# Side-chain substitutions in a minibinder against a bacterial four-helix bundle protein

The starting design is an 87-residue, four-helix minibinder that meets its target, a bacterial four-helix bundle protein, mainly through binder helices 3 and 4. Nothing here rests on binding measurements: all structures and effects are predicted.

Target sequence: MAEAAYEKLKFYQDICEIRRLIYRITERFAKTHLRLVSQMRDAARSAKQNIREGYKKGTVGEFSHSIRISLGSLEELSGDVEDCLEDGLISKDEFTQLSNLFKSADYMSRRYLESLYKMERAGTWKTPGSRNKKQPPVTFSRPERKQATSSNIR

Starting design: GAEDIIEAVREAFEKSSNPDEAWALLKKELKELIKEKGLTLEDFKEAKDILEKYVIKAGKSGKSYKEIFMGTIMVIAIINMIEEASQ

Backbone model:
Amino acid sequence: MAEAAYEKLKFYQDICEIRRLIYRITERFAKTHLRLVSQMRDAARSAKQNIREGYKKGTVGEFSHSIRISLGSLEELSGDVEDCLEDGLISKDEFTQLSNLFKSADYMSRRYLESLYKMERAGTWKTPGSRNKKQPPVTFSRPERKQATSSNIR
Amino acid sequence: GAEDIIEAVREAFEKSSNPDEAWALLKKELKELIKEKGLTLEDFKEAKDILEKYVIKAGKSGKSYKEIFMGTIMVIAIINMIEEASQ
Repeated sequence: MAEAAYEKLKFYQDICEIRRLIYRITERFAKTHLRLVSQMRDAARSAKQNIREGYKKGTVGEFSHSIRISLGSLEELSGDVEDCLEDGLISKDEFTQLSNLFKSADYMSRRYLESLYKMERAGTWKTPGSRNKKQPPVTFSRPERKQATSSNIR
Repeated sequence: GAEDIIEAVREAFEKSSNPDEAWALLKKELKELIKEKGLTLEDFKEAKDILEKYVIKAGKSGKSYKEIFMGTIMVIAIINMIEEASQ
């Protein structure tokens, strides 16, 4: 499969590493913890998949929304990881490794969300007097995709 | 400079049917342009800033901005790759 650009974003890479570690660490959990394991793996998977799906929609707002959903999944997972340490299910080293990744992913995602928020506000901002029709050309040339959509997706 | 990067983004989308094809073309073209033009990390950061302004301007005018925005993400991805390689 062709690589996609979002796979090179730092916060996405952090999320992928978190997911990989969660799957590996929870492999050793006793069967009495099957519900917890499923919950943690689902949260990790959700955090990763929402970035992919939001990217494919191709709008600032949808991508921003998807990142926020991913952060919610990471917050839930972070709480589970804290409980795992308290309950003796993971080592202090594993907790530290995951905590560093959570901090990195959260920091990088929120910084990116700030940039997206500025763009989203500009693109969805309701102004009195409505539409601004006087703009310098700002768009890419439209591809040869007829009338479907274009570089400014028109 | 940054203008070369922005033109490469525009051209990649013009030549492709979807964002994944555009990304593959962009990586190939920018690899050559870095060698030919001596593009720097600062050029990529400037291109990112300009593209973000284009997204904002298109959004304010009610025009579609999907390819410009995805192009912006692509430039950010390249910045990350460049920064990672310099570690």

On binder helix 4, Phe69, Ile73 and Ile76 cover a largely nonpolar target surface that includes Leu9, Tyr55, Val60, Phe63, Tyr112, Leu116 and Met119. Helix 3 lies against target Ser115, Met119 and Ala122, while binder Val9, Arg10, Leu51 and Ile68 surround target Phe140, a loop residue. Helix 2 reaches the target's N-terminus.

Each variant is built on and compared with the template, the best design up to that point. Mutations always refer to the binder.

## 1. A77Q and M81G

With A77Q and M81G, predicted binding deteriorates sharply versus the template, here the starting design. Both helix 4 residues originally rest against target Lys8, and Ala77 also against Ala5. The variant cannot be placed reliably on the target. Glutamine may crowd the site and glycine may loosen the helix, but their effects cannot be separated. Neither is kept.

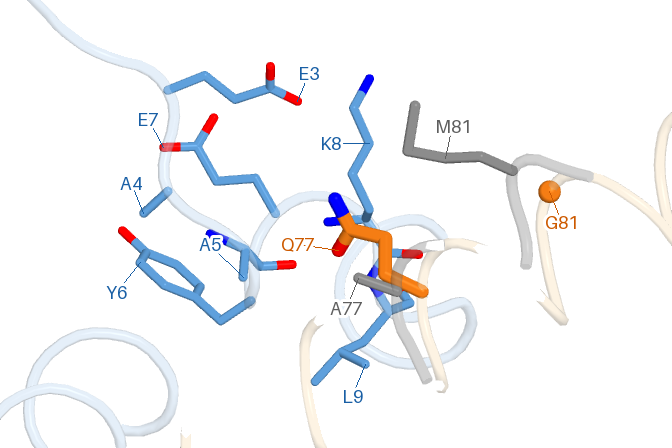
A77Q and M81G, overlaid on the template pose near target Ala5 and Lys8, with old side chains gray, new ones orange and target residues blue. In every panel, a dashed line is a polar contact in that particular model; some don't hold up in repeat predictions, and the text doesn't count them.

## 2. Y54D and S64D

The Y54D/S64D variant is predicted to bind more strongly than the template. Neither Tyr54 (helix 3) nor Ser64 (the following loop) has a persistent target contact. In a shifted pose, Asp54 hydrogen-bonds to target Ser141, including its backbone, while Asp64 only grazes Val138. Binder Glu3 and Tyr65 also reach target Pro143 and Pro128, respectively. A carboxylate anchoring the target loop is a plausible explanation, although neither mutation is tested alone. This variant becomes the template.

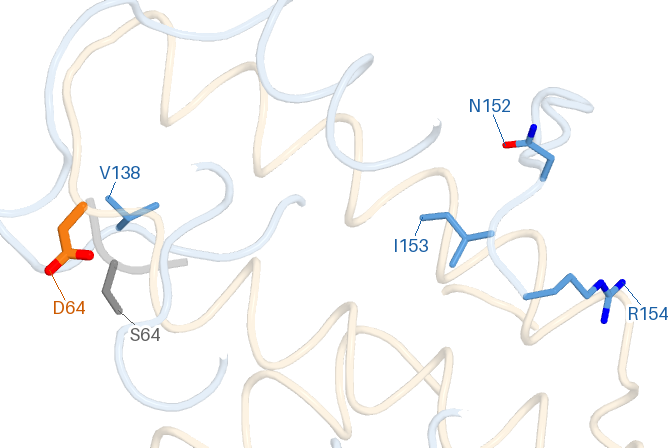
S64D with target Val138, Asn152, Ile153 and Arg154.

## 3. M81Y

M81Y likely makes a poorer binder than the template. Met81, on helix 4, lies against target Lys8, which tyrosine hardly reaches, and binder Tyr65 leaves target Pro128. Flexible methionine may follow the lysine side chain better than a rigid ring can. Met81 stays.

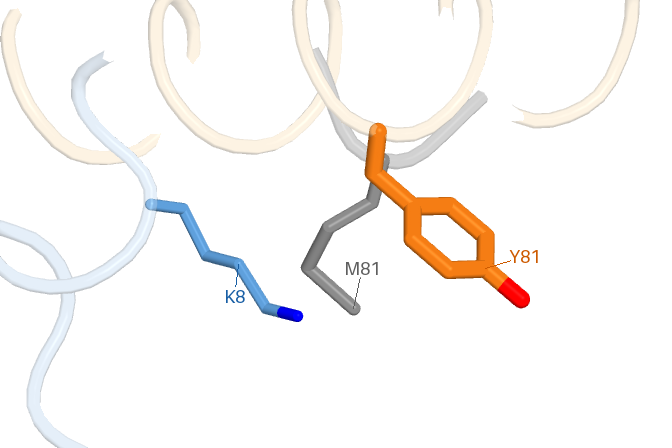
M81Y beside target Lys8.

## 4. F13L

F13L is expected to leave the binder less able to bind. Phe13, on helix 1, has no lasting target contact, and leucine only brushes target Phe140. Elsewhere, binder Asp20 gains a salt bridge to target Lys56, while Ile73 trades target Leu9 for Ala5. The smaller side chain may disturb the binder's own packing, an indirect effect that the contacts cannot confirm. Phe13 stays.

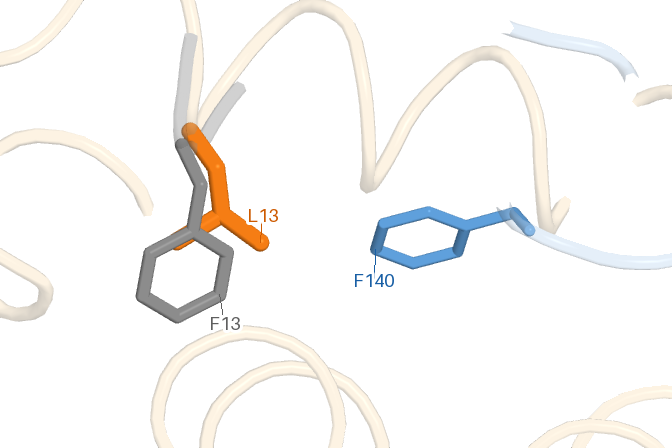
F13L near target Phe140.

## 5. I6V

With I6V, predicted binding holds steady. Ile6, on helix 1, sits against target Phe140; the shorter valine only skims Phe140 and Ser141. The other binder residues around Phe140 may make up for it. Binder Tyr65 again leaves target Pro128, so that contact seems dispensable. The template is unchanged.

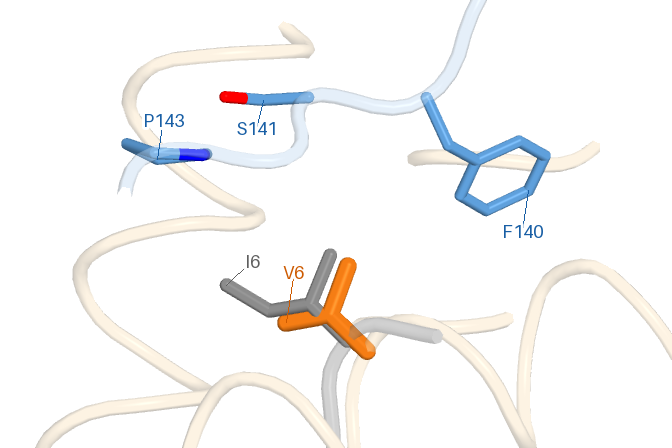
I6V with target Phe140, Ser141 and Pro143.

## 6. T72H

The T72H variant appears in the model to bind more strongly than the template. Thr72, on helix 4, makes no consistent target contact, whereas histidine reaches target Met119. The larger ring probably fills unused space at the interface. His72 is carried forward.

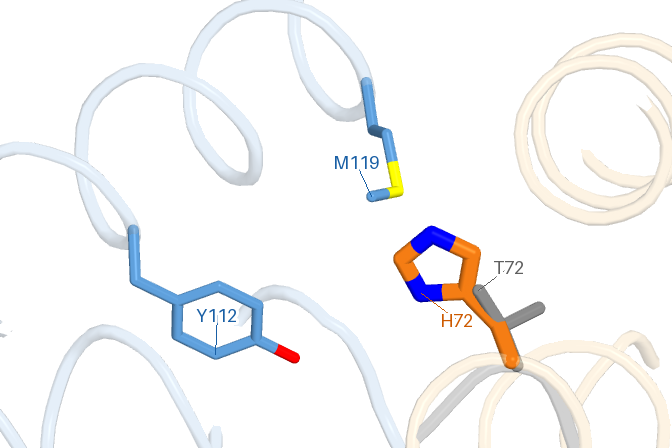
T72H with target Tyr112 and Met119.

## 7. I76H and N80E

I76H with N80E likely gives a much better binder than the template. On helix 4, Ile76 contacts target Leu9 and Tyr112, while His76 keeps only Tyr112. Asn80 hydrogen-bonds to the backbone of target Lys8 and touches Lys10; Glu80 instead bonds to the Lys10 backbone and lies against Met108.

The binder also repositions. Its His72 now hydrogen-bonds to target Tyr112 and its Lys48 to Ser115, while its Trp23 reaches Lys8. This polar network may account for the gain, which belongs to the two mutations jointly. Both enter the template.

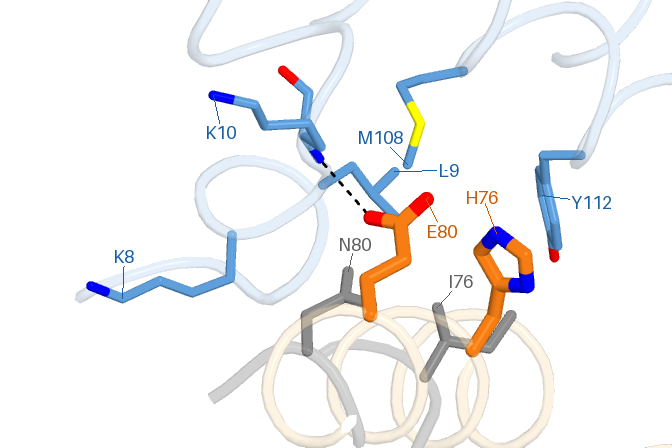
I76H and N80E with target Lys8, Leu9, Lys10, Met108 and Tyr112.

## 8. F69V and A77S

F69V with A77S is predicted to leave the binder far less able to bind. Phe69, on helix 4, nestles among target Thr59, Val60, Phe63, Leu116 and Met119. In the altered pose, valine makes only glancing contact with Val60 and Tyr112. Ser77 touches target Lys8 as alanine does, so the underfilled nonpolar site is the likelier cause. Both mutations are dropped.

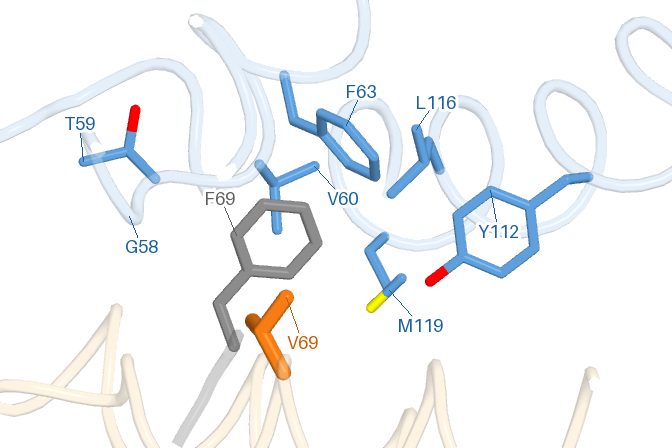
F69V with target Val60, Phe63, Tyr112, Leu116 and Met119.

## 9. F69M and H72R

With F69M and H72R, computed binding deteriorates greatly. Met69 keeps target Val60 and Met119 and adds Gly58, but misses Thr59, Phe63 and Leu116. Arg72 retains the hydrogen bond that histidine makes to target Tyr112 and adds bonding to Ser115. However, the pose moves, binder Lys48 loses target Ser115, and binder Ile73 leaves Leu9 and Tyr112. The new hydrogen bonding apparently cannot offset the lost packing. The template stands.

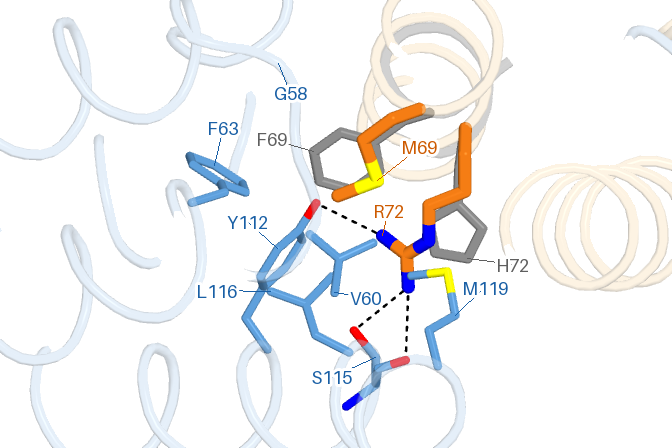
F69M and H72R with target Val60, Phe63, Tyr112, Ser115 and Met119.

## 10. E52F and K60F

The E52F/K60F variant is modelled as binding far less strongly than the template. On helix 3, Phe52 contacts target Lys118 and Met119 just as Glu52 does, while Phe60 only grazes Ala122 and Trp125, where Lys60 rests on Trp125. The binder shifts, and its Lys48 and His72 lose their hydrogen bonds to target Ser115 and Tyr112. The rings seem to unseat the binder without adding useful packing. Neither is retained.

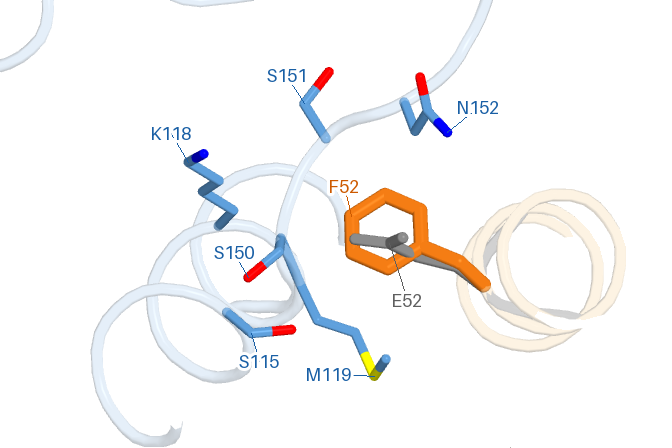
E52F near target Ser115, Lys118 and Met119, with the template overlaid on the variant's pose.

## 11. H76R

H76R likely makes a much poorer binder than the template. Arginine still lies against target Tyr112 and adds a hydrogen bond to Ser115. Yet binder Lys48 loses Ser115, His72 loses its bond to Tyr112, and Trp23 leaves target Lys8. The long, charged side chain may compete with Lys48 and disrupt the network that compact histidine permits. His76 stays.

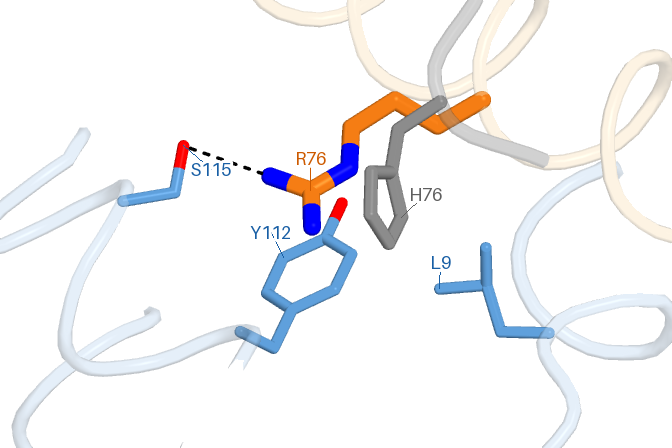
H76R with target Leu9, Tyr112 and Ser115.

## 12. I56W

I56W is expected to leave the binder about as able to bind as before. Isoleucine and tryptophan at this helix 3 position both contact target Met119 and Ala122. The site seems to have room for a large ring but offers it no new partner. Ile56 remains.

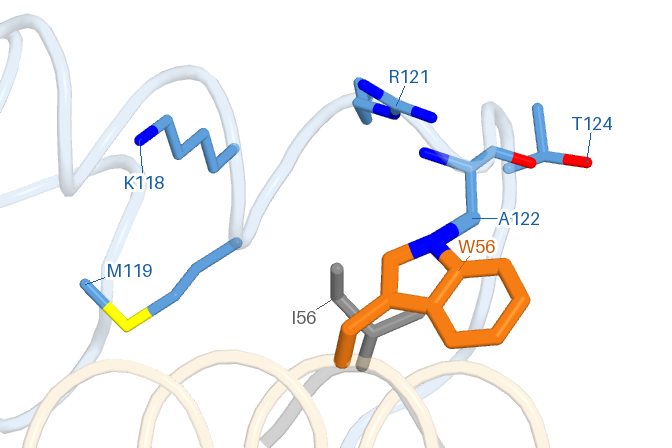
I56W with target Lys118, Met119 and Ala122.

## 13. W23L and I56E

With W23L and I56E, predicted binding falls far below that of the template. Trp23, on helix 2, hydrogen-bonds to target Glu3 and covers Ala5 and Lys8; leucine keeps only Ala5. Glu56 loses target Met119 and scarcely meets Ala122, consistent with a charge fitting poorly on a nonpolar patch. The binder shifts, gaining contacts around target Ser141, while its His72 loses the bond to Tyr112. Either mutation could contribute, and neither is kept.

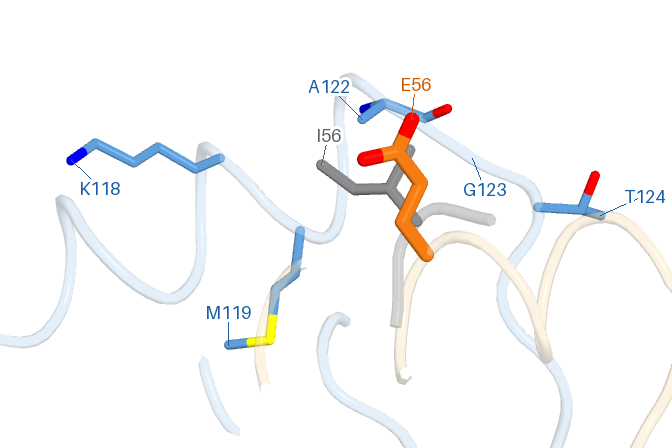
I56E with target Lys118, Met119 and Ala122.

## 14. I73V

The I73V variant is predicted to bind about as strongly as the template. Ile73, on helix 4, contacts target Leu9, Tyr55, Phe63 and Tyr112, and valine keeps all but Phe63. A slightly smaller branched side chain appears sufficient, perhaps because binder Phe69 also covers Phe63. The template keeps Ile73.

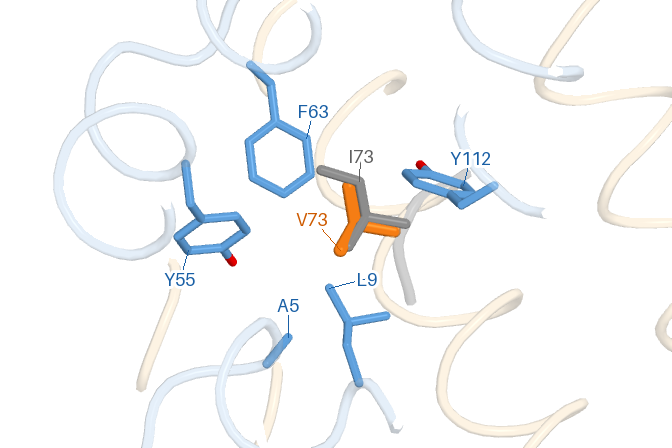
I73V with target Leu9, Tyr55, Phe63 and Tyr112.

## 15. D54V and I56M

D54V with I56M likely yields a far poorer binder than the template. Valine cannot reproduce the hydrogen bonds from Asp54 to target Ser141 and only brushes Val138. Met56 keeps target Ala122 but loses Met119, and in the shifted pose binder Ile73 leaves Tyr112. The result fits an anchoring role for Asp54, though I56M may share responsibility. Both are discarded.

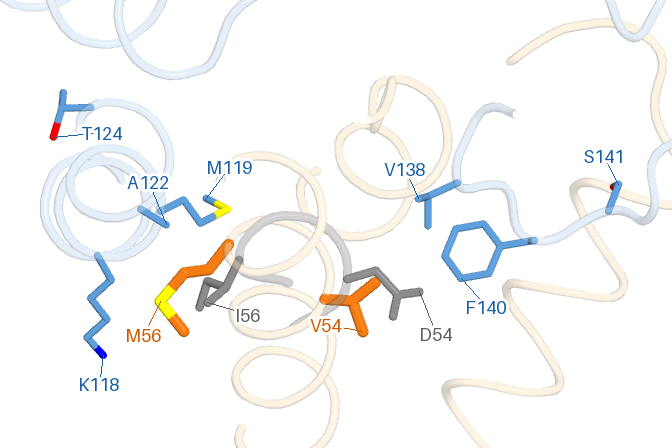
D54V and I56M with target Met119, Ala122, Val138 and Ser141.

## 16. Y65E and F69S

Y65E with F69S is predicted to leave the binder much less able to bind. Tyr65, in the loop before helix 4, rests on target Thr59 and Val60 and hydrogen-bonds to the Val60 backbone, next to the site Phe69 fills. No dependable pose emerges for the variant. Replacing both rings with polar groups presumably strips the cover from this nonpolar surface. The template is unchanged.

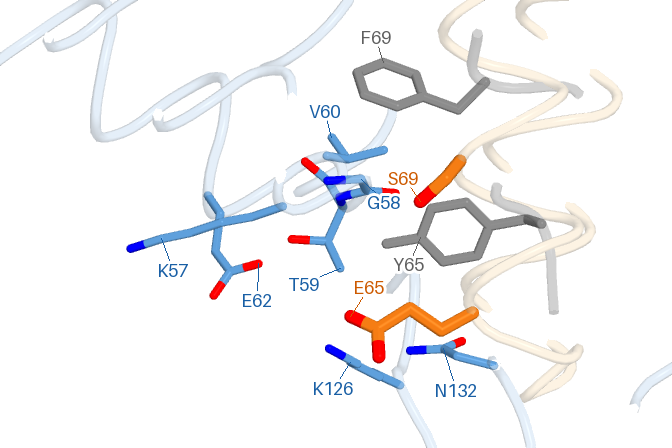
Y65E and F69S, overlaid on the template pose near target Gly58, Thr59 and Val60.

## 17. W23A

With W23A, modelled binding deteriorates versus the template. Alanine retains target Ala5 but loses tryptophan's hydrogen bond to Glu3 and its contact with Lys8. Binder Lys27 and Ala77 pick up target Lys8 and Leu9, respectively, apparently without compensating. This single mutation suggests that the indole ring matters in its own right. Trp23 stays.

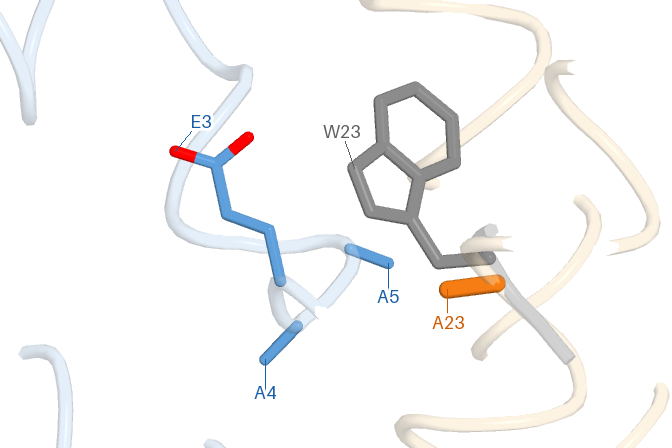
W23A near target Glu3, Ala4 and Ala5, with the template overlaid on the variant's pose.

## 18. K63Y and A77R

The K63Y/A77R variant is expected to bind less strongly than the template. Loop residue Lys63 touches target Val138, whereas tyrosine meets Gln135. Arg77 keeps alanine's contact with target Lys8 and adds a hydrogen bond to its backbone. Binder Asp20, Lys60 and Tyr65 also gain contacts, while Met74 loses target Ala5. These mostly favorable-looking changes do not explain the decline. Neither mutation is adopted.

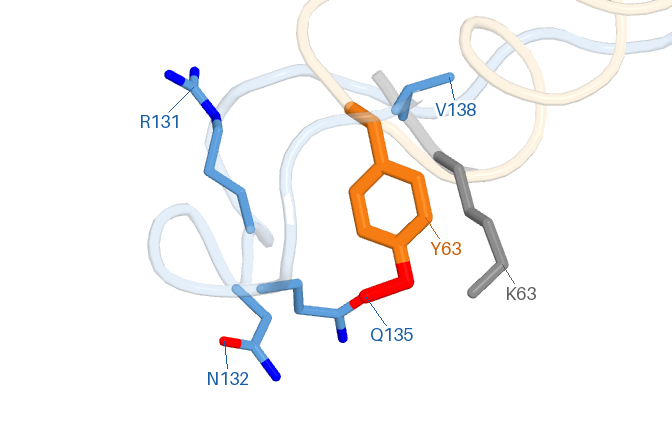
K63Y with target Arg131, Asn132, Gln135 and Val138.

## The best design and what the target favors

The best design is variant 7, carrying Y54D, S64D, T72H, I76H and N80E. It is predicted to bind far better than the starting design, with a confidently modelled interface.

Final design: GAEDIIEAVREAFEKSSNPDEAWALLKKELKELIKEKGLTLEDFKEAKDILEKDVIKAGKSGKDYKEIFMGHIMVHAIIEMIEEASQ

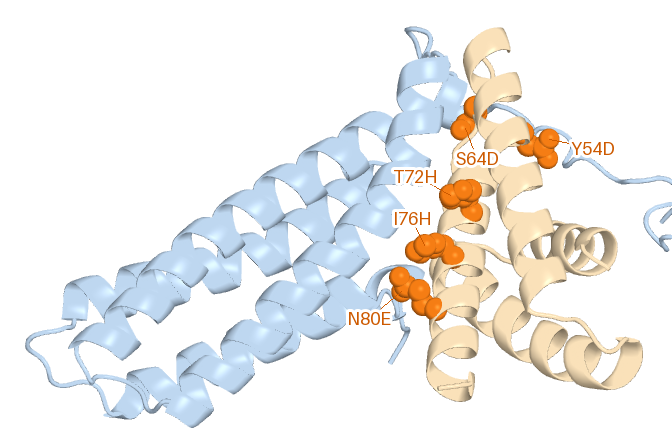
The final complex, with the target pale blue, the binder pale orange and side chains that differ from the start as orange spheres.

The predictions favor a nonpolar center bordered by well-placed hydrogen bonds. The target surface around Val60, Phe63 and Leu116 appears to want aromatic binder residues at positions 65 and 69, with isoleucine or valine at 73. Target Tyr112 suits histidines at 72 and 76, with binder Lys48 bonding to nearby Ser115. At the edges, the favored binder residues are Asp54 for target Ser141, Glu80 for the Lys10 backbone and Trp23 for the N-terminus. Position 56, facing target Met119 and Ala122, accepts isoleucine or tryptophan.

The models argue against arginine at binder position 76, alanine at 23, leucine at 13 and tyrosine at 81. Replacing Phe69, Ala77 or Asp54, or placing phenylalanines at 52 and 60, also looks unfavorable, though only on the evidence of paired mutations. An added hydrogen bond is not predicted to help when it costs the surrounding packing and polar network.